# Designing a minibinder against a HupH domain

A tyrosine lay on one strand of the target site, among residues that offered both hydrophobic surface and hydrogen bonds, with acidic side chains further along the chain. The target was the HupH hydrogenase expression protein C-terminal domain-containing protein from Thiomicrorhabdus sp.

Its sequence was: MNAPALVEEIRMQAATWQPGDAAHVINLSLLPVSEGDLDALYGWLGHREVSILSRGYGNCRITSTRLKNVWWVQYFNSMDALILNSIEIVGMPEVALAADDDFADSLERLREYLDMMAEPL

The starting design, a helical minibinder of 89 residues, was: SAEARARFQQELADAALEAPRSVREGSREERAKLRGYIVDFFEGALEAPPEEVREMYEAIERDLEPDSRRIFRRLYRAYERLYRRLEAA

Structure prediction before any mutation:
Amino acid sequence: MNAPALVEEIRMQAATWQPGDAAHVINLSLLPVSEGDLDALYGWLGHREVSILSRGYGNCRITSTRLKNVWWVQYFNSMDALILNSIEIVGMPEVALAADDDFADSLERLREYLDMMAEPL
Amino acid sequence: SAEARARFQQELADAALEAPRSVREGSREERAKLRGYIVDFFEGALEAPPEEVREMYEAIERDLEPDSRRIFRRLYRAYERLYRRLEAA
């Protein structure tokens, strides 16, 4: 059973992580990590108050844990099967952030919408 | 061997997890498409022969914008290195 070792890795990395550091990623996919080990990790870390669903061709689900700066980051295929399972130690997982040009594109779409609404005027 | 295959799968999963974390540009729609392709590619690459994986890569690459294409190409090159290591084991 690997859950205690994984919890210790999480504790050690979280204790040394500082704002501005790159994310530390713990890969839980396809390792000899039993369902019992995963159940133990889910119980110890919990699922807390922040949940982000990034929808797309397949979903990415980001969930806070009882440890600050420690997140579940899980990637699903289009059939809603969990394919990549990870823990990230970071202030905010990068996959949750908007890209710079995404913001600009959204402003342009809004302007186009407003132009259409103003057409009879 | 079974050990070599497990190492291949784990290291490919590491590369697949890294790829979406480096996306800082592109529309939300393009980034979500790239992410979906990374997941689908990883799932397929675990089991398909390398000729089919290459065909999958080429089809996906043509459907991606330049920044996404660059990221996906990096993942495919990681797959090639890892697969050669698997064959040598």

A script made each candidate by substituting residues in the best design so far, which we'll call the parent. Every structure and every shift in binding came from computation, not from experiment.

1. The first candidate carried R24Y/A32E, and predicted affinity fell sharply. In the parent, the binder's loop residue Arg24 formed a salt bridge with the target's Glu94, while Ala32 on helix 2 grazed the target loop from Arg55 to Tyr57. The candidate could not be placed reliably on the target. A glutamate may have crowded that loop, or a tyrosine may have fitted poorly beside Glu94.

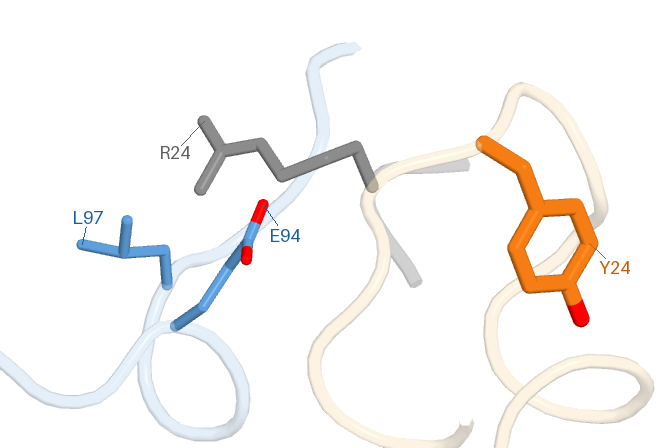
R24Y is shown near the target's Glu94 and Leu97, with the old side chain gray, the new one orange and target residues blue. The close-ups each come from a single predicted structure, whose polar contacts are dashed; the text counts only contacts that most of the models share.

2. With A13D/E25V/R31A/V39A, predicted binding was much weaker. The binder's Ala13 and Glu25 had made only glancing contact, but its Arg31 had paired with the target's Asp102, and its Val39 had nestled against Tyr75, Asn77 and Ile83. No dependable complex emerged. The two new alanines would have stripped helix 2 of a charge pair and some hydrophobic packing, a plausible but unproven cause.

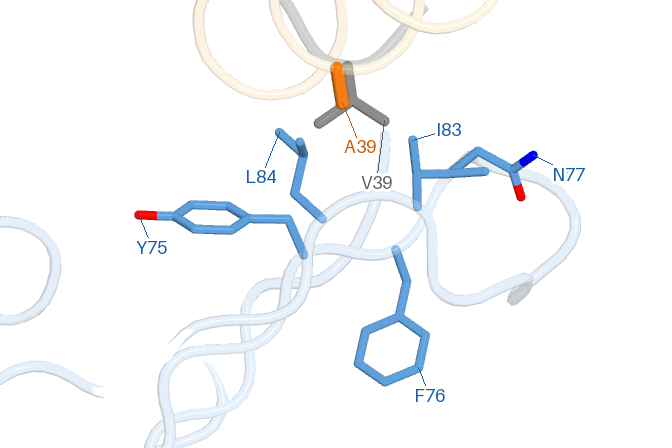
V39A is laid onto the parent's pose beside the target's Tyr75, Asn77 and Ile83.

3. The combination Q10L/R21Q/R24K/L46A was predicted to be very damaging. On helix 1, Arg21 had rested on the target's Val25 and formed a salt bridge with Glu88, which neutral glutamine could not reproduce. The binder's Leu46 had covered the target's Leu30, while Gln10 had hardly touched anything. Lysine at least preserved the charge at position 24. With the candidate's placement uncertain, the loss could not be assigned to one substitution.

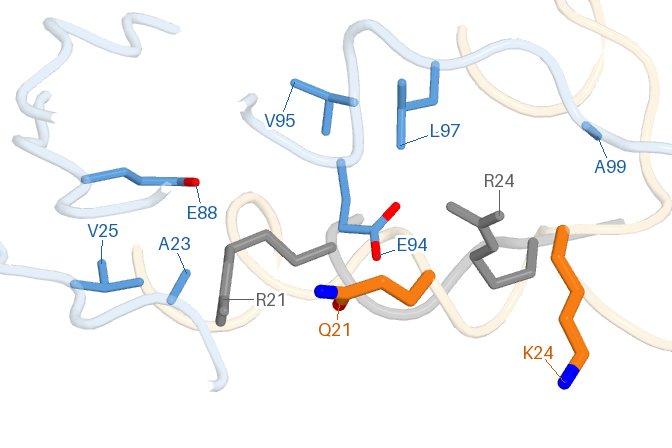
R21Q and R24K are overlaid on the parent's pose near the target's Val25, Glu88 and Glu94.

4. Next came E25K/R28Y, and predicted affinity rose. In the binder's loop, Glu25 had only brushed the target's Asp101, whereas Lys25 lay against it, replacing a like charge with an opposite one. On helix 2, Arg28 had held the target's Asp102 through a salt bridge and a backbone hydrogen bond. Tyr28 instead hydrogen-bonded to Ser54 and the backbone of Arg55. Either change could have supplied the gain, and both were carried forward in the new parent.

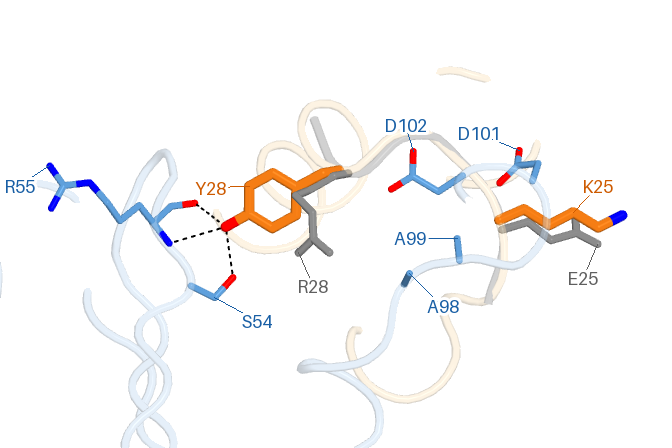
R28Y and E25K appear with the target's Ser54, Arg55, Asp101 and Asp102.

5. The candidate with A13S/P20L/A32G/G44F was superior by the score. On helix 1, Ser13 turned alanine's faint contact into a hydrogen bond with the target's Asn27. Leu20 sat against Tyr75 as proline had, and leucine generally suits a helix better. On helix 2, Gly32 made a backbone-to-backbone hydrogen bond with the target's Tyr57, perhaps because losing the methyl group allowed a closer approach. Position 44 made no lasting contact before or after, and the binder's Phe42 and Leu46 lost their packing against Leu30. The four substitutions shared the credit, and this candidate became the parent.

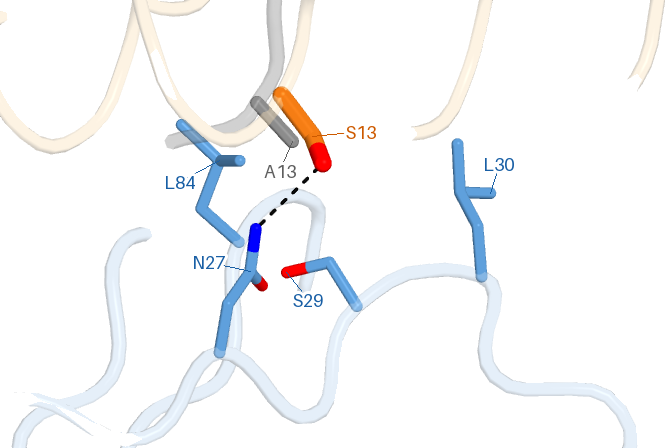
A13S is shown among the target's Asn27, Ser29, Leu30 and Leu84.

6. R21V/R31W/F42K/L46E was expected to hurt badly. The binder's Val21 scarcely reached the target's Val25 and Glu88, and Trp31 settled against Val95 and Leu97 instead of pairing with Asp102. On helix 2, Lys42 kept phenylalanine's contacts with Ile83 and Leu84, while Glu46 lost a marginal one with Leu30. Two salt bridges to acidic target residues had gone, and the new contacts apparently did not make up for them.

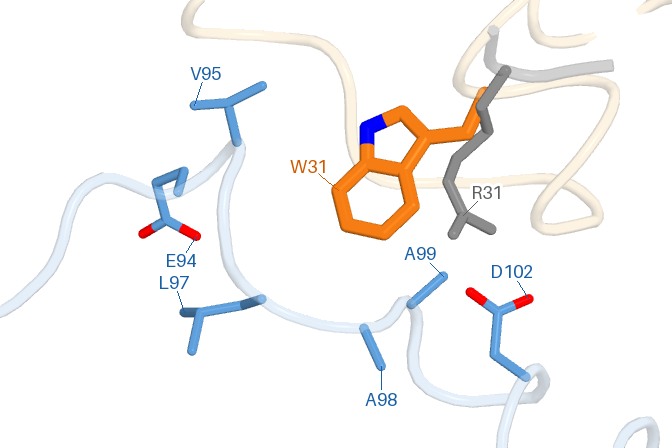
R31W is drawn with the target's Val95, Leu97 and Asp102.

7. S27K/Y37L left predicted binding about the same. The binder's loop position 27 exchanged a slight contact with the target's Asp102 for an equally slight one with Asp105, and position 37 on helix 2 stopped grazing Tyr57. The binder's Leu17 also gained Val25 and lost Leu84. Both substituted positions seemed peripheral, and the parent was kept.

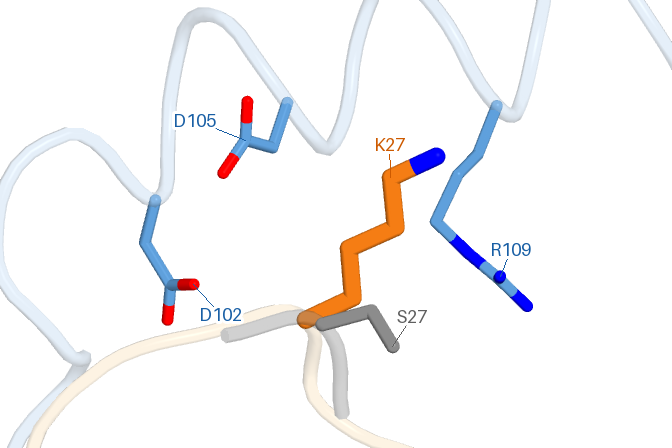
S27K appears near the target's Asp102, Asp105 and Arg109.

8. E65K/F72M was predicted to be tolerated, with no real gain, and was not adopted. Neither position, one in a binder loop and the other on helix 4, had a stable contact with the target before or after. The hydrogen bond from the binder's Gly32 to the target's Tyr57 disappeared, which suggested that this bond alone was worth little.

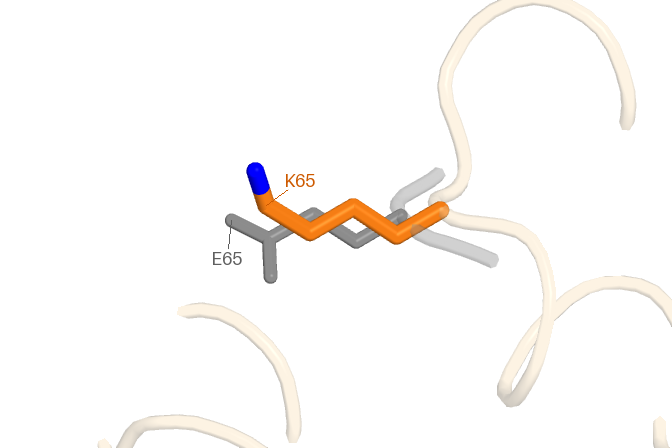
E65K is shown with no target residue close enough to draw.

9. With S13W/E43L, predicted affinity dropped steeply. The binder's Ser13 had hydrogen-bonded to the target's Asn27, and Glu43 on helix 2 had bonded to Asn77 while leaning on Ile83. The candidate had no trustworthy binding pose. Tryptophan may have been too large for the space around Asn27, and leucine's side chain could not hydrogen-bond to Asn77, so either could have been responsible.

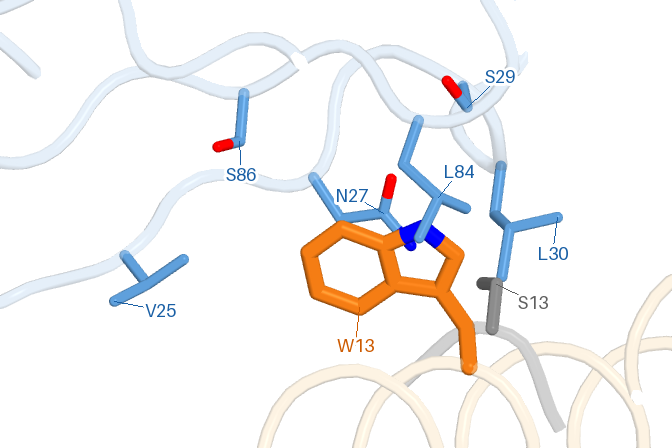
S13W is drawn among the target's Asn27, Ser29, Leu30 and Leu84.

10. The candidate bearing S13T/A16I/R24F/R31E was far inferior by the score. The parent's Ser13 and Ala16 had met the target's Asn27 and Leu84, and its Arg24 and Arg31 had paired with Glu94 and Asp102. No convincing complex was found. Glutamate at position 31 would probably have repelled Asp102, although the aromatic ring at 24 and the two branched side chains on helix 1 could also have contributed.

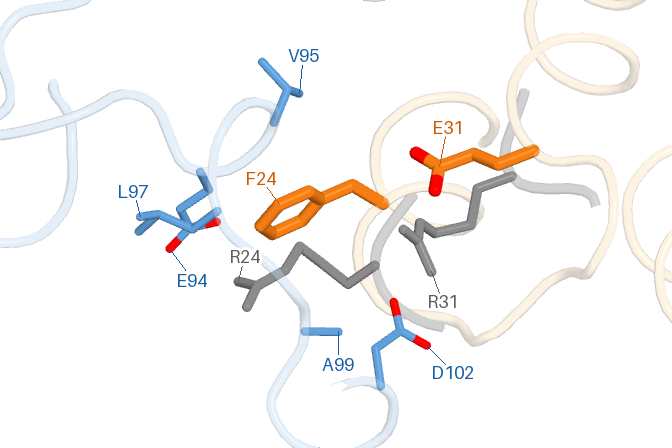
R24F and R31E are shown with the target's Glu94, Leu97 and Asp102.

11. S13M/R31F made predicted binding far weaker. The binder's Met13 spread over the target's Asn27, Ser29 and Leu84 but lacked serine's hydrogen bond. Phe31 gave up the salt bridge to Asp102 and found no steady partner. The binder's Leu17 and Lys33 also lost packing, though its Asp40 gained hydrogen bonds to Ser78. Hydrophobic bulk seemed a poor exchange for this pair of polar contacts.

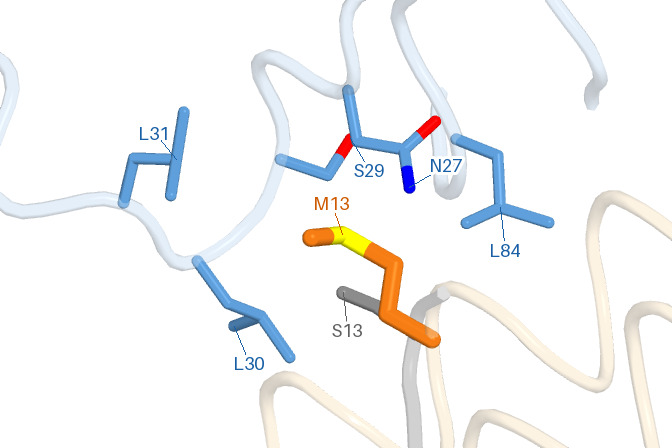
S13M appears beside the target's Asn27, Ser29 and Leu84.

12. After D14N/E43Q, predicted affinity was essentially unchanged. On helix 1, Asn14 kept aspartate's hydrogen bond to the target's Asn27. On helix 2, Gln43 kept both the bond to Asn77 and the contact with Ile83. Since both asparagine partners were neutral, these positions probably depended on hydrogen bonding more than on negative charge. The parent stayed.

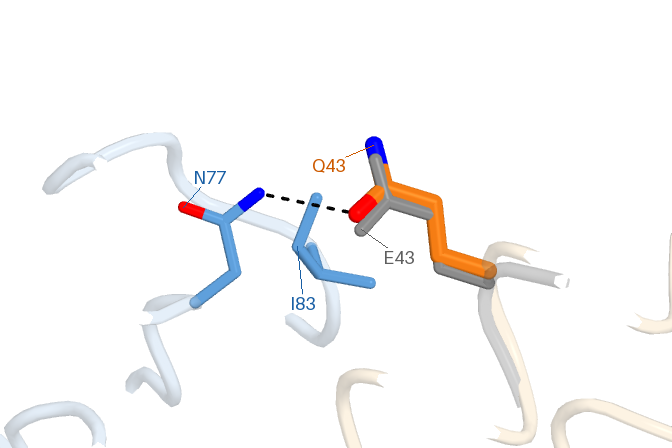
E43Q is drawn with the target's Asn77 and Ile83.

13. R21Y/R35N was predicted to be severely damaging. Arg35 had reached from helix 2 to lie against the target's Ser54, Cys60 and Tyr75, hydrogen-bonding to the Ser54 side chain and the backbones of Ser54 and Arg55. The much shorter Asn35 merely skimmed Gly58 and Val95. Meanwhile, the binder's Tyr21 rested on Ala23, without arginine's hold on Val25 and Glu88. Arginine's reach and polar tip probably mattered, but the two losses could not be separated.

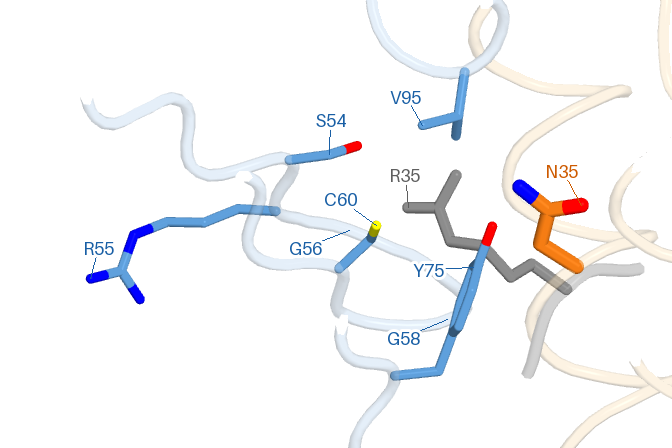
R35N is shown among the target's Ser54, Arg55, Cys60 and Tyr75.

14. S13H/V39R was expected to hurt a great deal. Both positions had held compact side chains, with the binder's Ser13 bonded to the target's Asn27 and Val39 tucked against Asn77 and Ile83. The candidate's position on the target was unresolved. Crowding was a reasonable guess, since histidine added a ring and arginine brought length and charge to a partly hydrophobic patch.

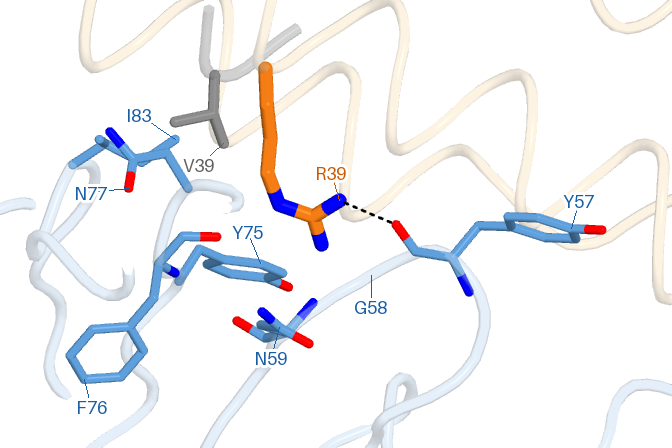
V39R appears with the target's Tyr57, Tyr75, Asn77 and Ile83.

15. For L20F/R21E/K33L/D40E, predicted affinity fell a long way. The binder's Glu21 still touched the target's Val25, but it placed a negative charge beside Glu88 where a salt bridge had been. On helix 2, Leu33 lost lysine's contact with Tyr57, and Arg35 lost its hydrogen bonds to Ser54. The binder's Phe20 added packing against Leu84, and Glu40 bonded to Ser78. Repulsion and the lost contacts plausibly outweighed those additions.

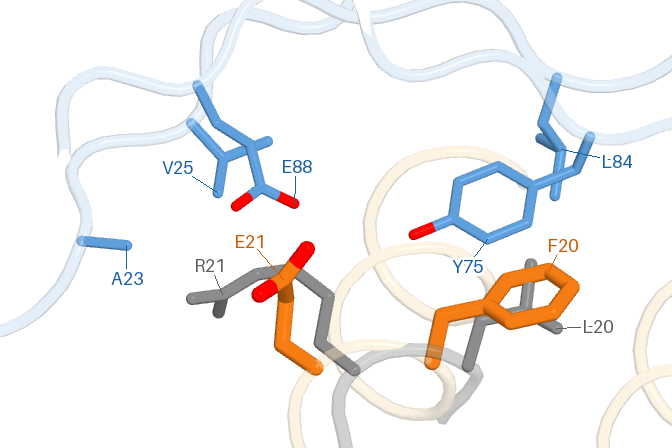
R21E and L20F are drawn near the target's Val25, Tyr75, Leu84 and Glu88.

16. With R24Q/D40E, predicted binding stayed roughly level, and the parent was retained. The binder's Gln24 lay against the target's Glu94 without a salt bridge. Glu40 on helix 2 hydrogen-bonded to the side chain and backbone of the target's Ser78, which the shorter aspartate had only grazed. Either both changes mattered little, or a gain at one position offset a loss at the other.

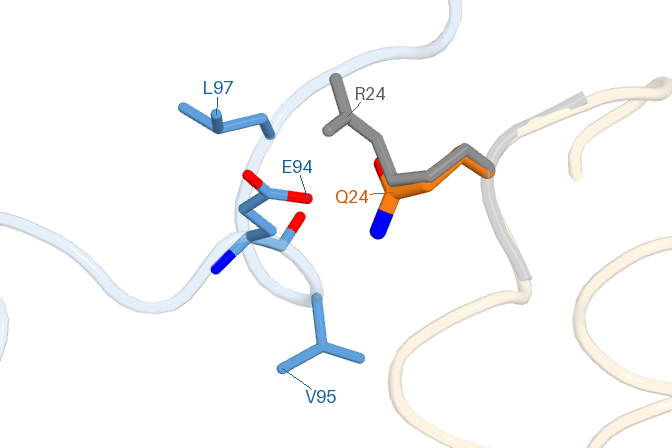
R24Q is shown beside the target's Glu94, Val95 and Leu97.

The best design overall was candidate 5, which combined A13S/P20L/E25K/R28Y/A32G/G44F. Its interface was modelled with confidence, and its predicted binding was far stronger than that of the starting design.

Its sequence was: SAEARARFQQELSDAALEALRSVRKGSYEERGKLRGYIVDFFEFALEAPPEEVREMYEAIERDLEPDSRRIFRRLYRAYERLYRRLEAA

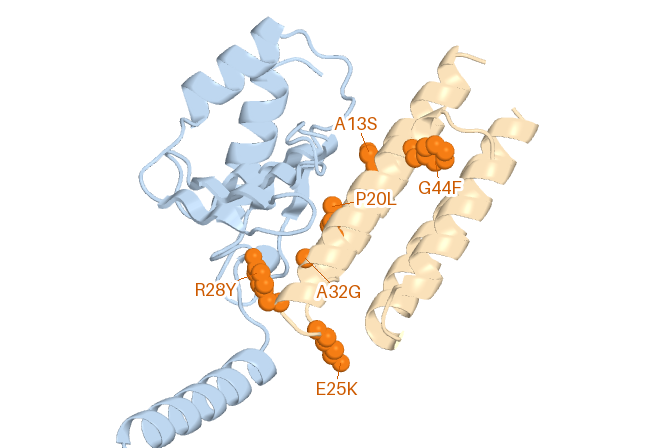
The final complex is shown with the target pale blue, the binder pale orange and the side chains that differ from the start as orange spheres.

So what did this target want from a binder? The predictions favored two helices presenting hydrophobic side chains to the target's Tyr75, Ile83 and Leu84, here the binder's Ala16, Leu17, Leu20, Val39 and Phe42. Around that patch they favored three binder arginines: Arg21 against Glu88, Arg31 against Asp102, and Arg35 reaching to Ser54 and the Arg55 backbone. Every candidate that replaced one of these fared far worse, though always with other substitutions present. Arg24 was more negotiable, since glutamine was tolerated there alongside D40E.

The predictions also favored a small hydrogen-bonding serine at binder position 13, facing Asn27, and accepted either acids or amides at 14 and 43. Lys25 and Tyr28 were favored as a pair, and Ser13, Leu20 and Gly32 as part of a group, so none was shown to help alone. The changes to avoid, by these predictions, were negative charge facing Glu88 or Asp102, aromatic replacements for the salt-bridging arginines, a short side chain at 35, bulk at 13, and either a much smaller or a large charged residue at 39.